Antibody Fv variants against a YdhG-like domain-containing protein

The starting design was an antibody Fv that sat across a mostly helical face of a YdhG-like domain-containing protein from Bacteroidota. All structures and binding effects described here were inferred by computation, not observed.

Target sequence: MEDELSPLDAYFAARPEPERSCLHFLRRLILQLDPAMTEAWKYRMPFYYLHGKMFCYLRHHRQYRQPYIGIMEGRRLSHPLLLAEGRARVRILLVDPHQDLDAGTISSILLEARRFYPN

Starting design: VH: QVQLVQSGAEVKKPGSSVKVSCKASGYTSNFYVINWVRQAPGQGLEYLGIILPAIGVTNYNEKFKGRVTITADKSTSTAYMELSSLRSEDTAVYYCARQEFPVSRKSEPKEVWGQGTMVTVSS VL: DVVMTQSPLSLPVTLGQPASISCRSSQSLLYSESLIERYWFQQRPGQSPRRLIYQISKRSSGVPDRFSGSGSGTDFTLKISRVEAEDVGVYYCMQQMIWLITFGQGTKLEIK

Folding the sequences together gives this model.
Amino acid sequence: MEDELSPLDAYFAARPEPERSCLHFLRRLILQLDPAMTEAWKYRMPFYYLHGKMFCYLRHHRQYRQPYIGIMEGRRLSHPLLLAEGRARVRILLVDPHQDLDAGTISSILLEARRFYPN
Amino acid sequence: QVQLVQSGAEVKKPGSSVKVSCKASGYTSNFYVINWVRQAPGQGLEYLGIILPAIGVTNYNEKFKGRVTITADKSTSTAYMELSSLRSEDTAVYYCARQEFPVSRKSEPKEVWGQGTMVTVSS
Amino acid sequence: DVVMTQSPLSLPVTLGQPASISCRSSQSLLYSESLIERYWFQQRPGQSPRRLIYQISKRSSGVPDRFSGSGSGTDFTLKISRVEAEDVGVYYCMQQMIWLITFGQGTKLEIK
């Protein structure tokens, strides 16, 4: 029986619009950065691994009520859109689901982070 | 508007290699992929592989078992597809297609195809 | 491996009449629907392929509104409300799962 969704797929399917469409777009954007990128269900959220190491994750920010990308090596980046919110290593990139996404900016930030993950 | 211009037709012998170029002209950006697709005479479209030129990563259709190599030269805005150990069944028109990352979720993703390059493999 | 099955493979149509082409993705998909992009392409005789529809139902710029796409699950359809002479060619469905692109076999549309 293949009609039961995995927890990962259920997470994406269960999100209300406009967040659902936003998260689906971000999911594809992250996975297209590198063929070696893999997706896993970890800590009850989608996690993305590059070369066996955690690269980023997707989560809902309860205070802002927006999805965000948590960038594991984010402190090594210098970009005005990245927030620490008390995190030592991770930086977060909020994405407003009610606005059109700036995919060029998001991709640029993630491609810079990718440089920290040599094979 | 971006245009893709491919190298000219080639006639090759079995066992040799061919390298097809795909040059972008007009405005270009760093956020795109180049796909390679072929079409044998009277047949459908067949995917060969993809490259993200900004970082040089590739992915290939397993059918071609290391016979295909896709590269890019960012300084000349040119992608290359090389197919080795040619056989008669590799006779086809080879297309490149550029697919830009969408600027936004709601915007139409841009896509442009080259004119095609006929490669004929005959003894 | 994903197989894309088009129906019909040959489609003779009278000018001004509707046409419909279906595409089915194989029953064993490895990725969720959110990772799958679905497209329709047109290839006129002697020309490169041209994208007509992206994201199942959105028309590319410059595509007449007589073309429409729809679908759910593994099935999706291209419809032409009134076929014109310029619509002669081969139509391909395509599914993109991130780095993997798979084309259908093609449907040859002809005016009878």

Numbering is sequential along each chain. Binder residues are marked VH or VL, and unmarked residues are the target's.

VL L35, I98 and W99 gathered around L31, and VL E37 formed a salt bridge with R28. VH F31 and VH I55 lay against L111. From CDR-H3, VH F101 met Q32, while VH R105 reached F25 and the backbone of P97.

1. The first variant made three VH edits: L to D at position 52, I to L at position 55 and R to K at position 105. The leucine had grazed Q32 and L33, and the isoleucine had rested on L111 and R114. The arginine had lain along S21, C22 and F25, hydrogen bonding to the P97 backbone. The variant underperformed in silico and was dropped. Its pose was too uncertain to reveal new contacts or a responsible edit.

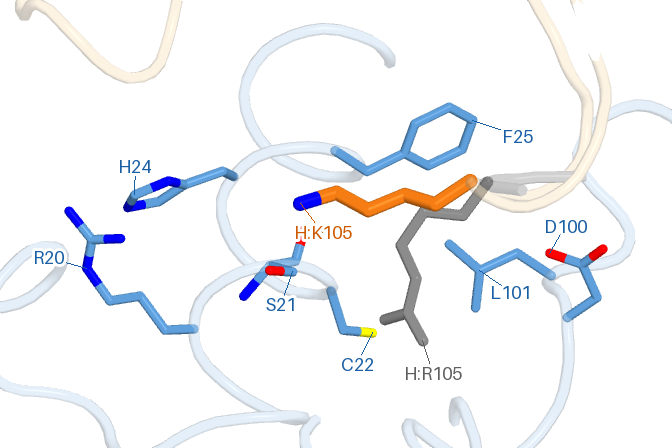
VH R to K at position 105 is laid onto the earlier pose, with the old side chain gray, the new one orange, and target residues including S21, C22 and F25 blue. These views use one predicted model apiece and draw its polar contacts as dashes; the discussion ignores those that don't recur across predictions.

2. Next came I to T at position 55 of VH, where the CDR-H2 isoleucine touched L111 and R114. The modelled interface improved, and this became the best design so far. Threonine contacted only R114, suggesting that a smaller, more polar side chain suited the spot beside that charged residue.

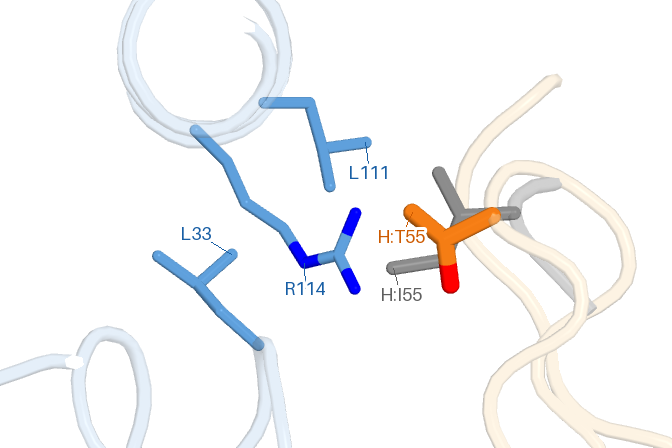
VH I to T at position 55 is shown with L33, L111 and R114.

3. In CDR-H3, K to Q at position 106 of VH replaced a lysine resting against D100. The edit was predicted to be neutral and was not kept. Glutamine only brushed D100, so neither that contact nor the positive charge seemed important here.

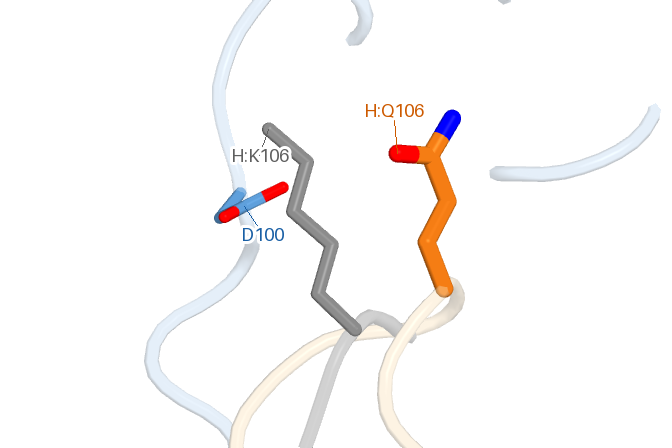
VH K to Q at position 106 is shown with D100.

4. This variant combined N to K at position 59 and F to G at position 101 of VH with W to H at position 99 of VL. The asparagine had skimmed P35 and the phenylalanine had met Q32. The tryptophan had covered Q32, D34 and P35 and hydrogen bonded to the L31 backbone. Predicted binding was about the same, and the edits were left behind. Lysine still skimmed P35, glycine made no lasting contact, and histidine touched Q32 and bonded to its backbone. A new contact between VH F31 and L29 may have helped offset the losses.

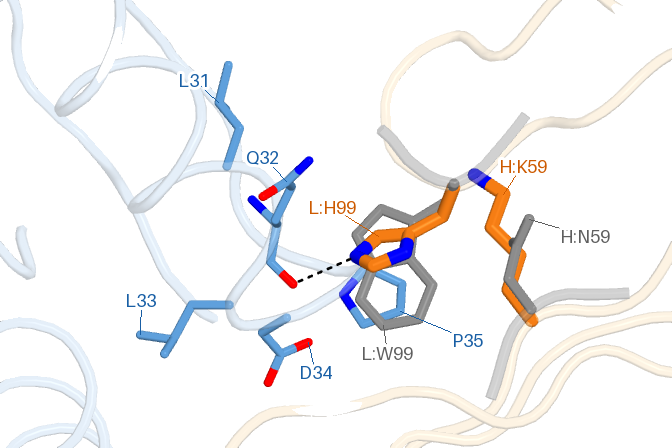
VL W to H at position 99 and VH N to K at position 59 are shown with L31 through P35.

5. The edit T to E at position 55 of VH put an acid where threonine had touched R114. The modelled interface deteriorated, so threonine stayed. Glutamate formed a salt bridge with R114 but also reached L111. Placing a longer, charged side chain against that leucine may have cost more than the bridge returned.

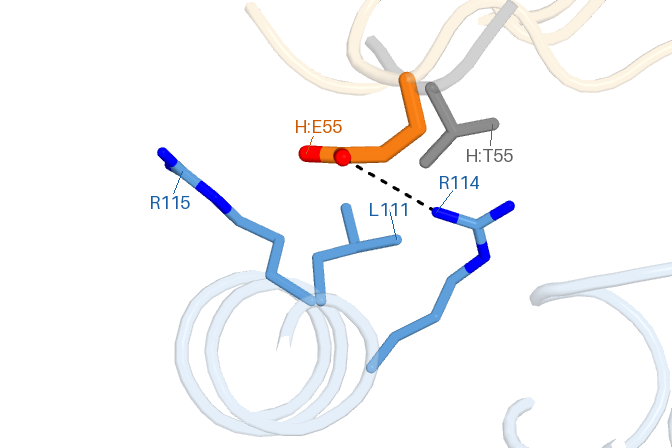
VH T to E at position 55 is shown with L111, R114 and R115.

6. In CDR-L3, I to F at position 98 of VL replaced a residue touching R28, L31 and Q32. Predicted binding was weaker, and isoleucine was retained. Phenylalanine kept only L31, perhaps because a rigid ring followed the helix surface less well than a branched chain.

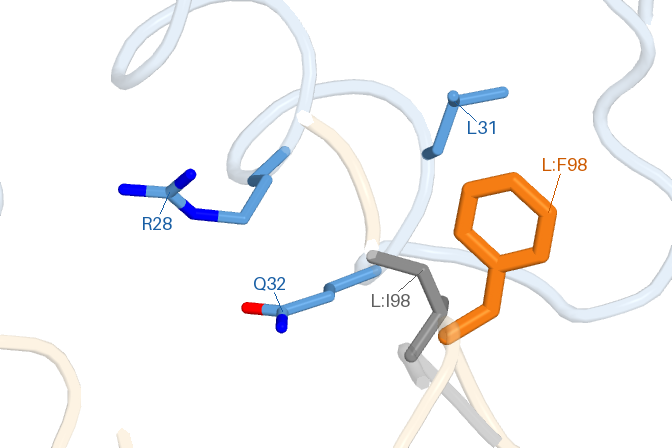
VL I to F at position 98 is shown with R28, L31 and Q32.

7. Then came R to Y at position 105 of VH. In the best design so far, this arginine touched F25 and L101 and bonded to the backbones of P97 and Q99, while its own backbone bonded to D100. The variant outperformed that design in silico by a wide margin and replaced it. Tyrosine kept the P97 bond and nestled among P18, S21, C22, F25 and P97, and VH F101 gained F25, R28 and L29. The ring probably suited this largely nonpolar patch because it added packing while preserving that bond.

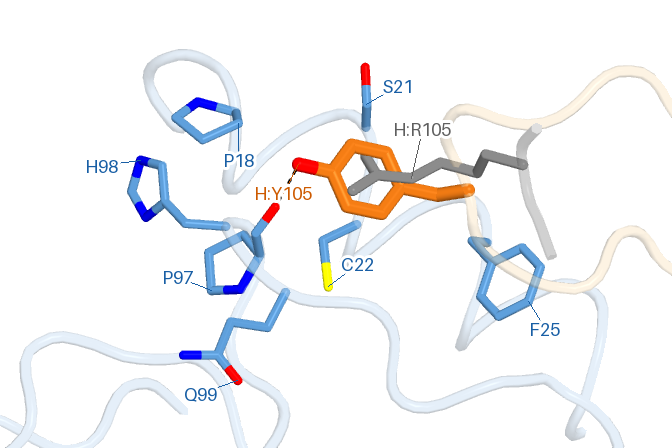
VH R to Y at position 105 is shown with P18, S21, C22, F25 and P97.

8. With tyrosine in place, T to I at position 55 of VH restored the starting residue where threonine met R114. The edit was predicted to be strongly deleterious and was discarded. Isoleucine again touched both L111 and R114, and VH F101 lost A103. As with glutamate, extra bulk toward L111 appeared unfavorable, possibly by disturbing how neighboring loops sat.

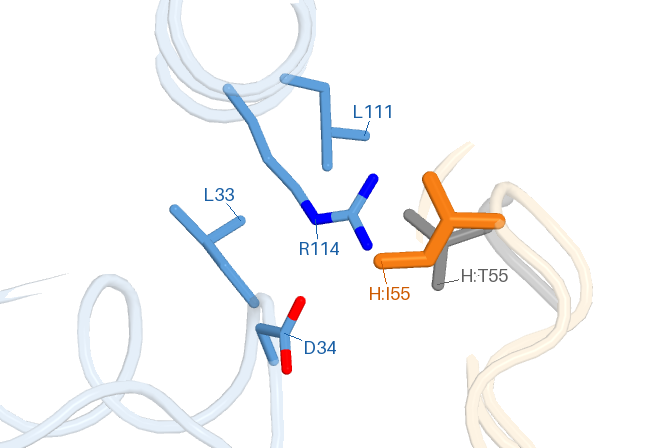
VH T to I at position 55 is shown with L33, D34, L111 and R114.

9. Three VH edits came together: P to F at position 102, Y to R at position 105 and K to R at position 106. Proline had touched F25, tyrosine had occupied its patch beside P97, and lysine had grazed P97 and H98. Predicted binding was stronger, and all three were carried forward. Phenylalanine spanned Q32, L33, S107 and L111, VH R105 held only the P97 backbone bond, and VH R106 brushed D100. VH F31 traded L33 and S107 for L111. The new ring, bridging two helices, may have outweighed the lost tyrosine packing, though this variant isolated no single edit.

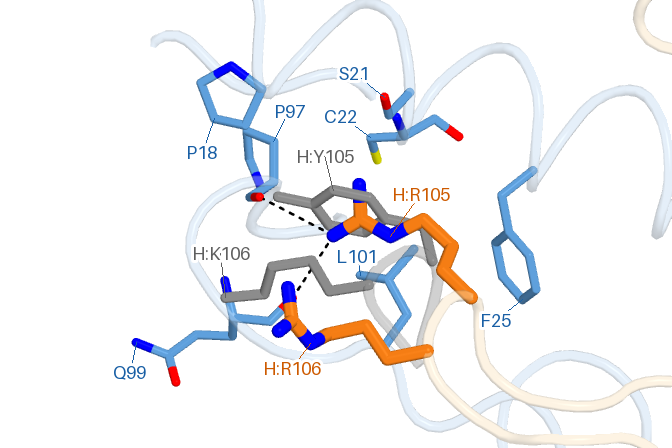
VH Y to R at position 105 and K to R at position 106 are shown with target residues including F25, P97 and Q99.

10. This variant joined F to I at position 31 and N to Q at position 59 of VH with S to R at position 34 of VL. The old residues had touched L111, P35 and H24 respectively, the serine also forming a hydrogen bond. The combination was predicted to be neutral and was not adopted. Isoleucine only skimmed S107 and L111, glutamine kept P35, and arginine lay on H24 without the bond, near the like charge of R20. New hydrogen bonds from CDR-H3 to Q32 and A103 may have compensated.

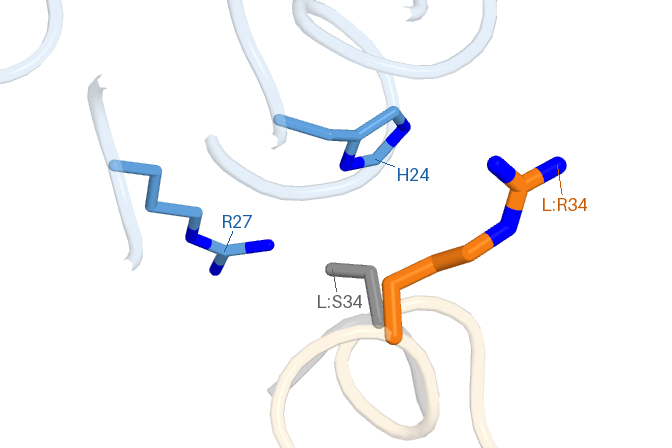
VL S to R at position 34 is shown with H24 and R27.

11. In CDR-H1, S to F at position 29 of VH replaced a serine with no stable target contact. The modelled interface deteriorated sharply, and serine stayed. Phenylalanine made no stable contact either, so direct contacts did not explain the result. An indirect effect was possible, since VH N59 lost P35 and VH F102 exchanged L33 for F25.

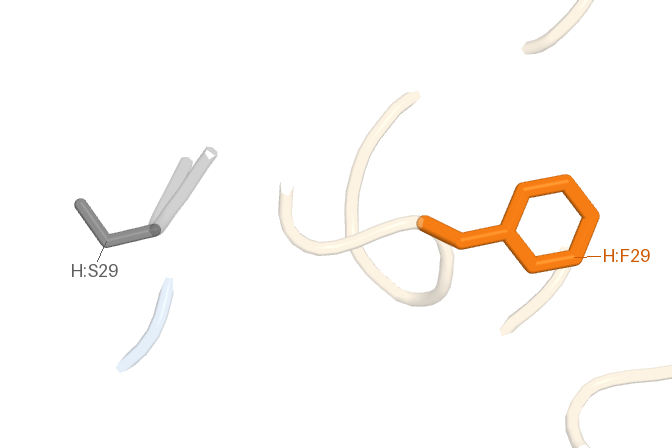
VH S to F at position 29 is shown with the old binder laid onto the new pose and no target residue near enough to draw.

12. The edit R to F at position 105 of VH replaced the arginine bonded to the P97 backbone. Predicted binding was much weaker, so arginine remained. Phenylalanine contacted S21, C22, F25 and L101, but its side chain, unlike arginine's or tyrosine's, could not donate a hydrogen bond. Although VH R106 picked up a bond to P97, a donor at VH position 105 itself seemed to matter. Tyrosine, however, had been tested with different loop neighbors.

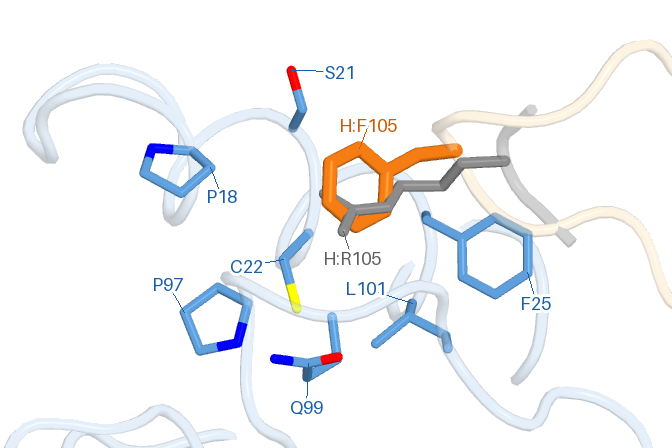
VH R to F at position 105 is shown with S21, C22, F25, P97 and L101.

13. Next, F to L at position 102 of VH removed the ring spanning Q32, L33, S107 and L111. This variant greatly underperformed the best design so far in silico and was set aside. Leucine settled on F25, L29 and Q32, losing S107 and L111. That supported the idea that the ring's reach across both helices mattered.

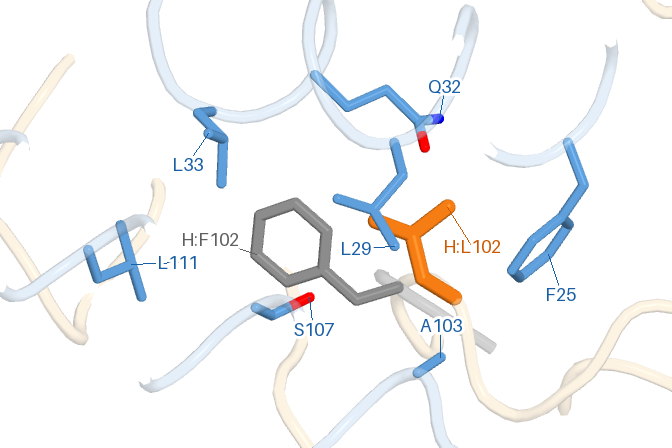
VH F to L at position 102 is shown with F25, L29, Q32, L33, S107 and L111.

14. This variant combined F to P at position 102 and R to M at position 105 of VH with I to R at position 98 of VL. Phenylalanine had bridged the helices, arginine had bonded to P97, and isoleucine had touched L31 and Q32. The set was predicted to be highly deleterious and was not kept. The pose shifted, with proline on F25 and methionine against C22, F25 and P97. VL R98 bonded to the backbones of L31, D34 and M37, while VL W99 lost its L31 bond. Losing both the bridging ring and the P97 bond was a plausible cause, though the effects could not be separated.

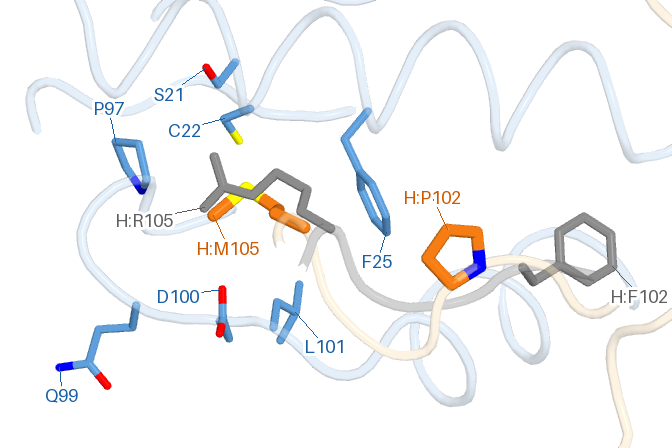
VH R to M at position 105 and F to P at position 102 are shown with target residues including C22, F25 and P97.

The best design overall was variant 9, which differed from the start by VH T55, VH F102 and VH R106. Its interface was modelled with confidence, and its predicted binding was much stronger than the starting design's.

Final design: VH: QVQLVQSGAEVKKPGSSVKVSCKASGYTSNFYVINWVRQAPGQGLEYLGIILPATGVTNYNEKFKGRVTITADKSTSTAYMELSSLRSEDTAVYYCARQEFFVSRRSEPKEVWGQGTMVTVSS VL: DVVMTQSPLSLPVTLGQPASISCRSSQSLLYSESLIERYWFQQRPGQSPRRLIYQISKRSSGVPDRFSGSGSGTDFTLKISRVEAEDVGVYYCMQQMIWLITFGQGTKLEIK

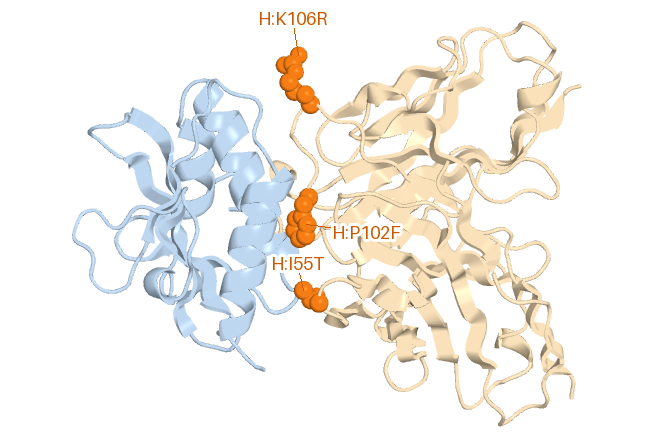
The whole final complex is shown with the target pale blue, the binder pale orange and the side chains that differ from the start as orange spheres.

What did this target want from a binder? The predictions favored an aromatic ring at VH position 102, reaching from Q32 and L33 to S107 and L111, and a small polar threonine at VH position 55, beside R114. At VH position 105 they favored a hydrogen bond to the P97 backbone, from arginine or tyrosine. Tyrosine did far better alongside VH P102 but was never tried with VH F102. They also preferred isoleucine to phenylalanine at VL position 98, against L31 and Q32. VL L35 and the salt bridge from VL E37 to R28 persisted but went untested, while VH F101 and VL W99 were replaceable within one combination.

The predictions argued against isoleucine or glutamate at VH position 55, leucine at VH position 102, a purely hydrophobic side chain at VH position 105 and a bulky ring at VH position 29. Extra contacts, even a salt bridge, did not by themselves strengthen predicted binding.